The starting design is a 65-residue, arginine-rich minibinder with two helices, and it has no reliably predicted way of sitting on its target, a chordate acyl carrier protein. All structures and binding effects described here are inferred by computation, not observed in experiments.

Target sequence: LPLQVSGTFLQFVRHSSGEPLSLDSIKERVLYVLKLYDKIDPEKLTVNSHFMKDLGLDSLDQVEIIMAMEDEFGFEIPDHEAEKLMCPQEIVDYVADRHDVYE

Starting binder: MPSETFRRLLYRYRRLRFRYDIVTDYLRARGADSRSARKARRLQRRIEVKLRAAEREMRRLARQQ

The predicted pose of the binder on its target:
């Protein structure tokens, strides 16, 4: 039986159906996308692994990763911003900034 | 006067073109049938599909003036 939510309950912050984005969920999705990339060794992948220095990726890989993130999160990353995203944590921070939680 | 939609498509096109050129330069520096070249060509095709879609929409909007 579906539970009907009263109007008084709706005055509080909603946490029930529809999942709000969180830093943890953004991190999970970023790491998931990166684990699908065949040049990344999953055992070397952490949120702080540098794409070039630690994972051995090049500029072509950067283009592909940025496009995969745009597809995953449904927005476009300007090239000037994309050039600065060198580890998964920086992508997580960028995505968090772009979501409506700040607007 | 160009619409907001046309302007957003133009920016999308320019971004995709820049990325396309990166991949093209990568391919010019490489031999014909390496694994890296095959991956680069797949990426180039993905970019090309998006470029053609943006171009078609820009042409459609320009004809509505």
């Amino acid at each position: 039986l579906p539970l009907q939510v009263s109007g008084t309950f709706l005055q509080f912050v909603r946490h029930s159906s529809g999942e709000p984005l969180s830093l943890d969920s953004i991190k999970e999705r970023v790491l998931y996308v990166l684990k699908l990339y065949d040049k990344i060794d999953p055992e070397k992948l952490t949120v702080n692994s540098h794409f070039m220095k630690d994972l051995g990726l090049d500029s072509l890989d950067q283009v592909e990763i940025i496009m995969a993130m745009e597809d995953e999160f449904g927005f476009e990353i300007p090239d000037h911003e994309a050039e600065k995203l060198m580890c998964p944590q920086e992508i997580v921070d960028y995505v968090a900034d772009r979501h409506d939680v700040y607007e | 006067m160009p619409s907001e939609t046309f302007r957003r498509l133009l920016y999308r096109y320019r971004r995709l073109r820049f990325r396309y050129d990166i991949v093209t330069d990568y391919l010019r520096a490489r031999g014909a049938d390496s694994r890296s070249a095959r991956k680069a060509r797949r990426l180039q095709r993905r970019i090309e599909v998006k470029l053609r879609a943006a171009e078609r929409e820009m042409r459609r909007l320009a004809r509505q003036q």

Each round alters the baseline, meaning the best binder so far, and is judged against it.

Round 1 makes the substitution K39Q, which ranks higher and becomes the baseline. Where the lysine version had no dependable placement, Gln39 on the binder's second helix hydrogen bonds to the target's Lys39. A neutral amide plausibly suits this spot because it avoids bringing positive charges together.

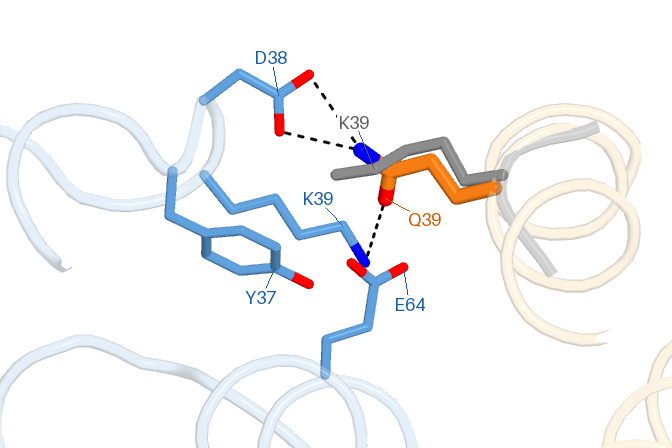
K39Q beside target Tyr37, Asp38, Lys39 and Glu64, with the old side chain gray, the new one orange and target residues blue. Only one of the repeated predictions is pictured each time, with dashes for its possible hydrogen bonds; the text follows the consensus of the predictions, so the two can differ.

In round 2, L43F is predicted to be damaging. Leu43, on the binder's second helix, rests against target Leu60, Val63 and Glu64, whereas with phenylalanine the binder's placement becomes uncertain. The ring may be too bulky, and leucine stays.

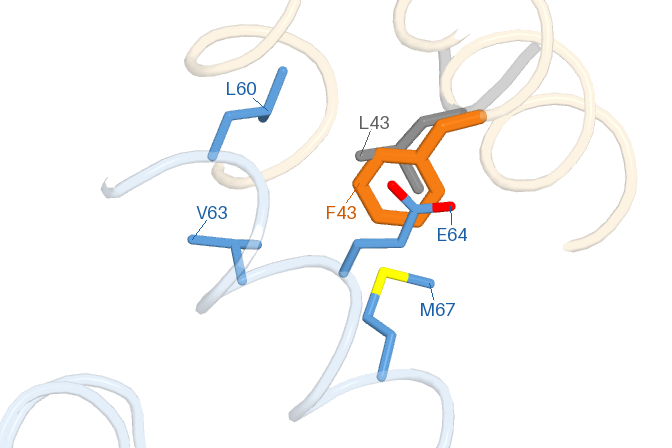
L43F with target Leu60, Val63, Glu64 and Met67.

Round 3 tries L43I, which also ranks lower. The same leucine contacts give way to an unsettled complex. Isoleucine matches leucine in size but branches nearer the backbone, so these two rounds suggest that shape matters here as well as hydrophobicity.

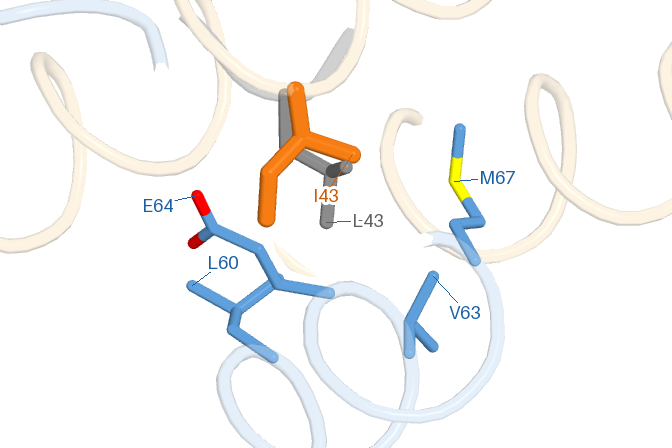
L43I with target Leu60, Val63, Glu64 and Met67.

V23W, in round 4, ranks far lower. Val23 on the binder's first helix lies against target Leu60, and the tryptophan variant cannot be placed with confidence. There is probably too little room for an indole.

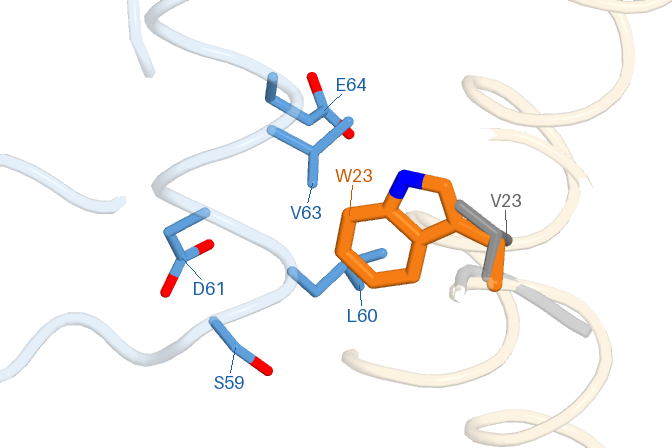
V23W laid onto the earlier design's pose, near target Ser59, Leu60, Asp61, Val63 and Glu64.

Round 5 brings A40V, predicted to be severely damaging. The binder's Ala40 meets target Leu60 from the second helix, but with valine no clear binding mode emerges. Alanine may allow a close approach that a branched side chain obstructs.

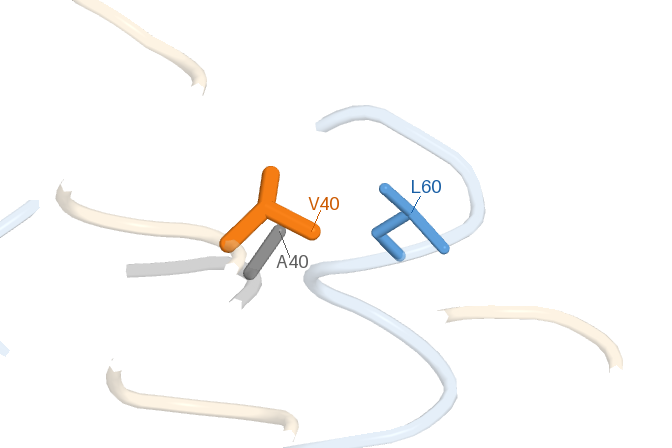
A40V next to target Leu60.

Round 6 combines R12K/Y26R/R46K/K50Y and ranks far lower. On the baseline's first helix, Arg12 forms a salt bridge with target Glu76, while Tyr26 hydrogen bonds to target Asp58 and leans on Leu60. On the second, Arg46 pairs with target Glu64 and Asp71, and Lys50 lies along target Met67 while pairing with Asp71. The variant has no trustworthy arrangement, and the blame cannot be assigned to any one substitution.

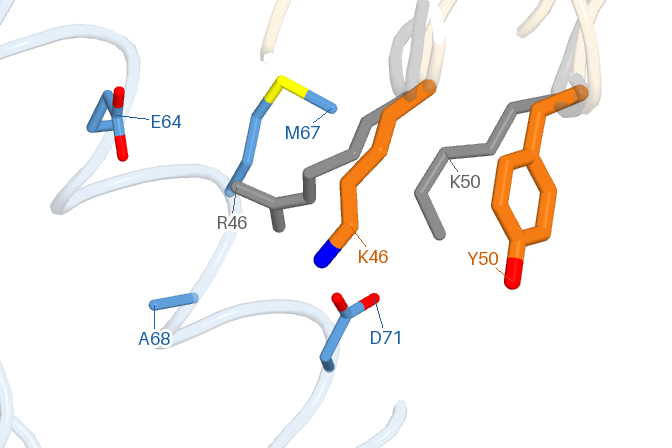
R46K/K50Y laid onto the earlier design's pose, with target Glu64, Met67, Ala68 and Asp71.

With V23E in round 7, the design ranks far lower. Valine's contact with target Leu60 is replaced by an ill-defined interface. A carboxylate is likely a poor neighbor for a leucine surrounded by acids, and, like tryptophan, glutamate is also larger than the valine it replaces.

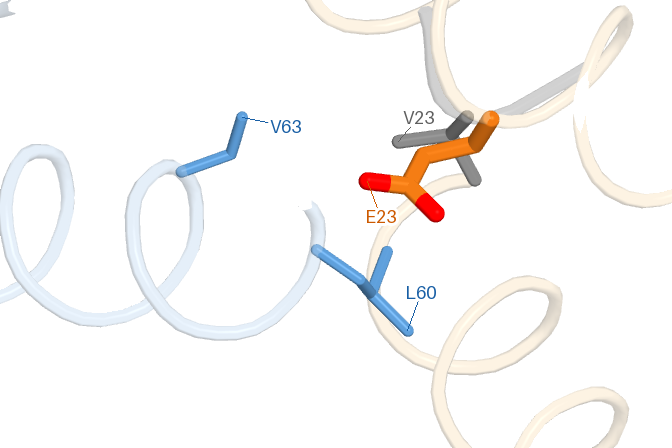
V23E laid onto the earlier design's pose, beside target Leu60 and Val63.

Round 8 introduces I22F, which is predicted to be strongly advantageous. Ile22 on the binder's first helix only grazes target Val63, whereas Phe22 spreads across Ser59, Leu60 and Val63. The binder's Gln39 also gains a hydrogen bond to target Glu64. The ring appears to cover a largely nonpolar patch that isoleucine could hardly reach. The baseline now carries I22F/K39Q.

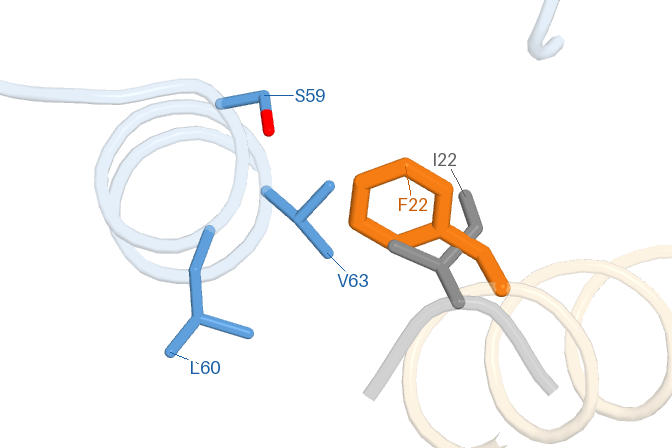
I22F with target Ser59, Leu60 and Val63.

In round 9, R19Y ranks far lower. Arg19, on the binder's first helix, lies against target Met67, forms salt bridges with Glu70 and Asp79, and hydrogen bonds to the backbone of Ile77. Tyrosine touches target Val63 and Met67 but makes none of those polar links, which probably explains the drop. Elsewhere, binder Arg42 gains a hydrogen bond to the backbone of target Ser6, and binder Tyr26 loses its packing against target Asp58.

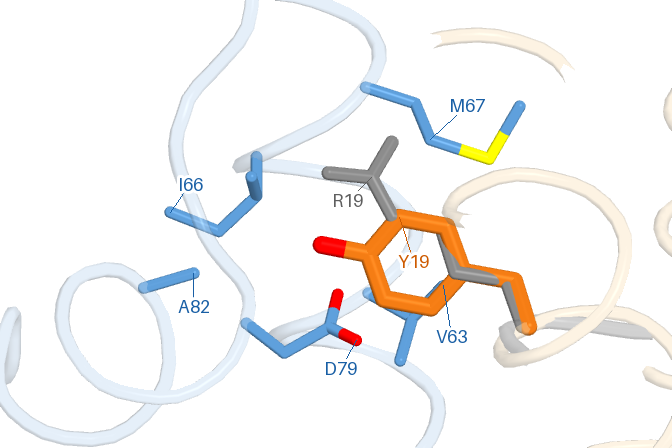
R19Y, with the old binder laid onto the new pose, near target Val63, Ile66, Met67, Asp79 and Ala82.

Round 10 tests R19I, and the prediction is again heavily damaging. Arginine's network disappears, and no convincing docking takes its place. A short hydrocarbon offers neither the reach nor the charge to engage the target's acids.

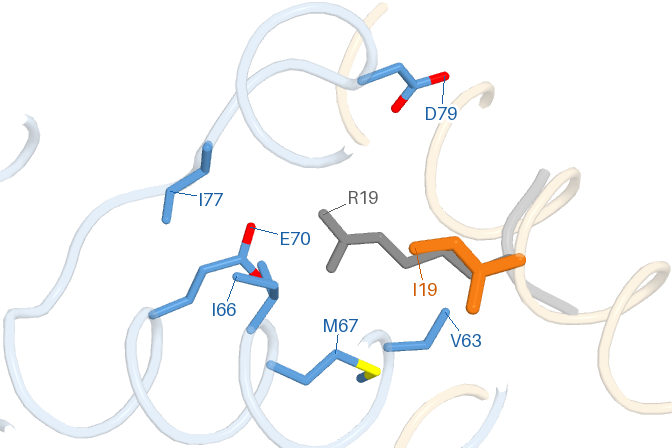
R19I among target Val63, Ile66, Met67, Glu70, Ile77 and Asp79.

The pair F18V/F22N ranks far lower in round 11. It removes two rings from the binder's first helix: Phe18, which rests on target Asp79, and Phe22, which covers target Ser59, Leu60 and Val63. The complex becomes uncertain. Given round 8, a small polar residue at position 22 is a reasonable suspect, although its effect is not isolated.

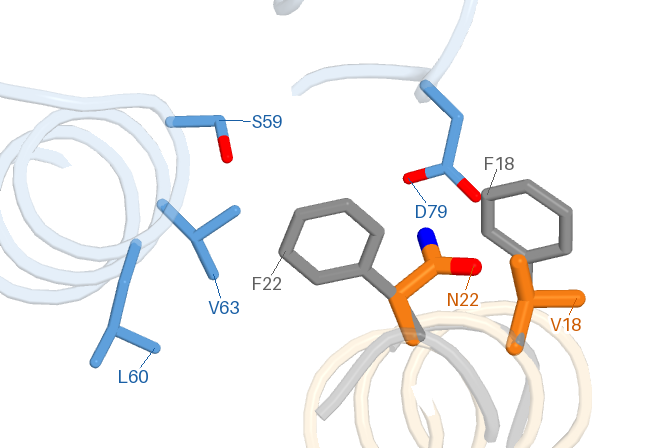
F18V/F22N with target Ser59, Leu60, Val63 and Asp79.

Round 12 makes R19M, which ranks far below the baseline. Methionine contacts target Val63 and Met67 but gives up arginine's links to Glu70, Asp79 and Ile77. Binder Tyr11 picks up target Glu76 and Pro78, while binder Leu43 leaves target Val63. Three different uncharged replacements have now fared badly, suggesting that nonpolar contact cannot stand in for the charge and hydrogen bonding of Arg19.

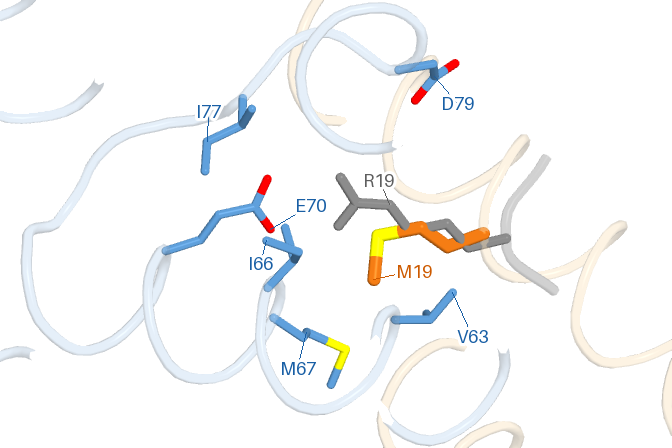
R19M among target Val63, Ile66, Met67, Glu70, Ile77 and Asp79.

In round 13, F18S/S36K is predicted to be advantageous, and both substitutions join the baseline. On the binder's first helix, Ser18 hydrogen bonds to target Asp79, where phenylalanine simply rested. On the second, Ser36 hardly reached target Leu60, but Lys36 forms salt bridges with target Asp58 and Asp61. Each change gives acidic side chains a suitable partner, so either or both may be responsible. The gain comes despite binder Arg42 now sitting near the like-charged target Lys39, and despite lost hydrogen bonds from binder Arg15 to the target's Ile77 backbone and from binder Gln39 to target Lys39.

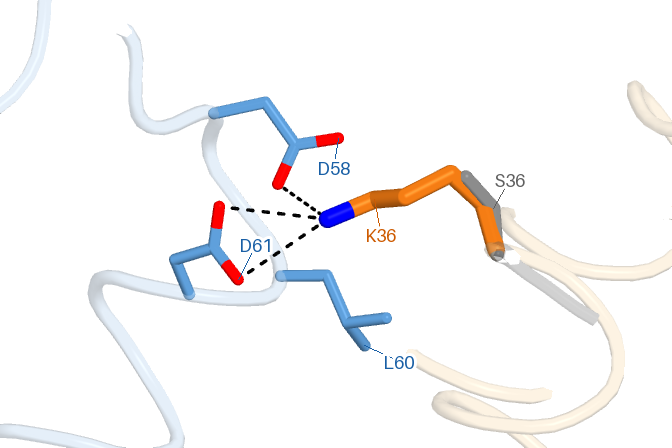
S36K with target Asp58, Leu60 and Asp61.

R12K alone, in round 14, is predicted to be tolerated, ranking about level with the baseline. Lysine keeps arginine's packing against target Glu76 but loses the salt bridge, which hints that this bridge contributes little. The baseline retains Arg12.

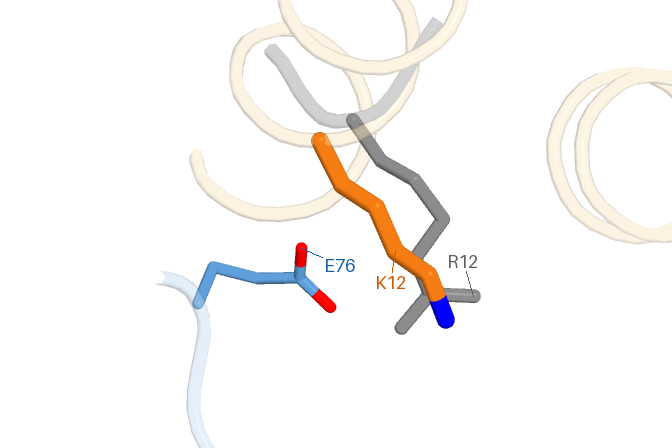
R12K beside target Glu76.

Round 15 applies F22L/R35K and ranks lower. Binder Leu22 merely brushes target Val63, giving up the ring's broad cover of Ser59, Leu60 and Val63. On the second helix, binder Arg35 had only a glancing contact with target Lys39, and lysine there makes no lasting one. The loss at position 22 is the likelier cause, since it echoes the sparse contact of the original isoleucine, but the two changes are not separated.

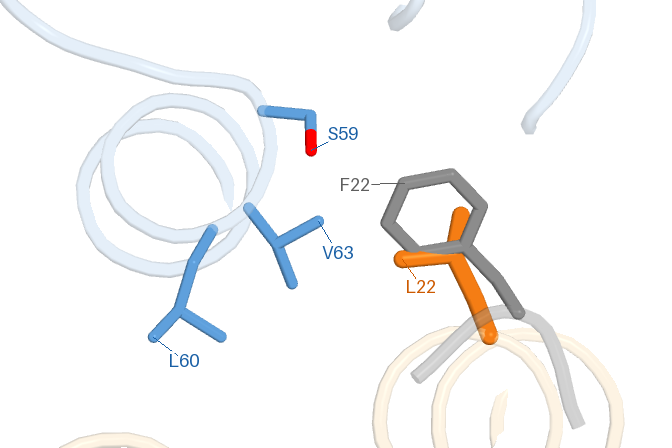
F22L with target Ser59, Leu60 and Val63.

In round 16, R15L/V23A/R42E/L51M ranks higher and is carried forward whole. On the binder's first helix, Leu15 still lies against target Glu76 but lacks arginine's salt bridges to Glu70 and Glu76, and Ala23 drops what had become a faint contact with target Leu60. On the second helix, Glu42 makes no persistent contact but removes the positive charge near target Lys39, while position 51 is unengaged before and after. Binder Gln39 gains packing against target Glu64, and binder Leu43 loses it against target Val63 and Met67. Relief of charge repulsion is a plausible explanation, though no single substitution can be credited.

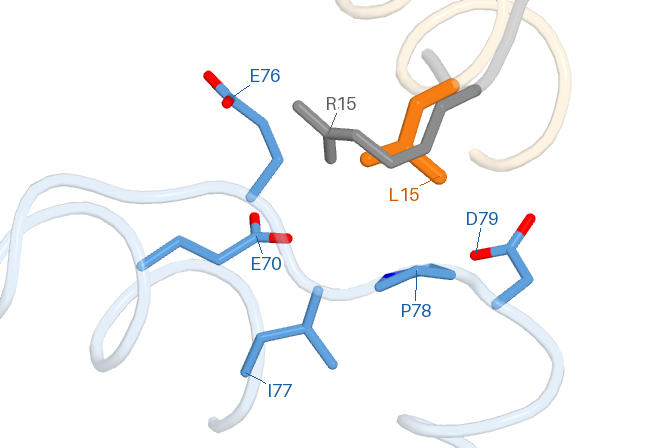
R15L with target Glu70, Glu76, Ile77, Pro78 and Asp79.

Round 17 makes E55A, which is predicted to be tolerated and leaves the ranking essentially unchanged. Neither side chain at this second-helix position keeps contact with the target, consistent with a neutral result. The baseline keeps Glu55.

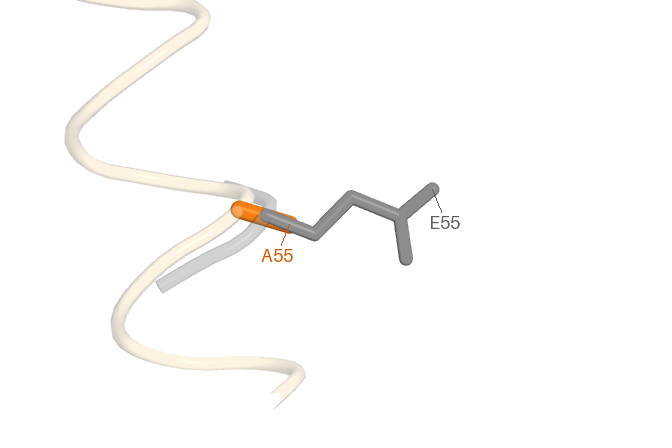
E55A, with no target residue close enough to be drawn.

The best design overall is the one from round 16, carrying R15L/F18S/I22F/V23A/S36K/K39Q/R42E/L51M. It ranks far higher than the start, and its interface is predicted with confidence.

Final binder: MPSETFRRLLYRYRLLRSRYDFATDYLRARGADSRKARQARELQRRIEVKMRAAEREMRRLARQQ

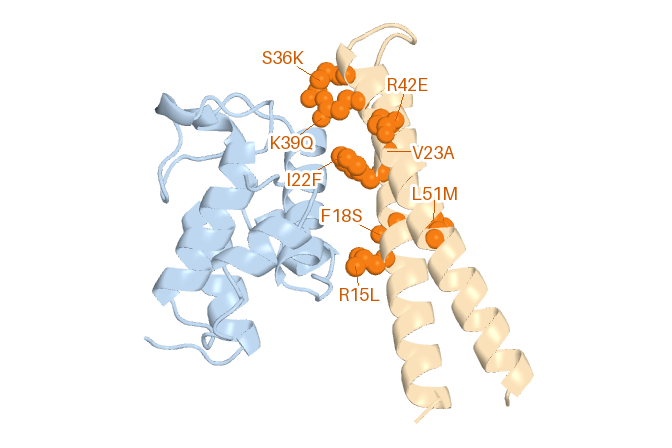
The whole final complex, with the target pale blue, the binder pale orange and side chains that differ from the start as orange spheres.

The predictions favor a binder that covers the target's nonpolar Leu60, Val63 and Met67 while giving the surrounding acids polar partners. On the binder's first helix, the clearest preferences are an aromatic ring at position 22, over target Ser59, Leu60 and Val63, and arginine at position 19, reaching across target Met67 to Glu70, Asp79 and the Ile77 backbone. On the second helix, they favor a small alanine at 40, leucine at 43 and a neutral glutamine at 39, which in the final model hydrogen bonds to target Tyr37, Asp61 and Glu64.

Around that center lie modelled contacts whose individual worth is untested. Binder Tyr26, Arg30 and Lys36 gather at target Asp58, with Lys36 also reaching Asp61. Binder Ser18, Arg46 and Lys50 meet target Asp79, Glu64 and Asp71 respectively, and binder Ile47 rests on target Met67.

The predictions argue against uncharged residues at binder position 19, smaller side chains at 22, bulky or acidic ones at 23, added bulk at 40, and a ring or early branch at 43. They also suggest placing positive charge selectively: it suits positions facing the target's acids, but appears best kept away from the target's Lys39.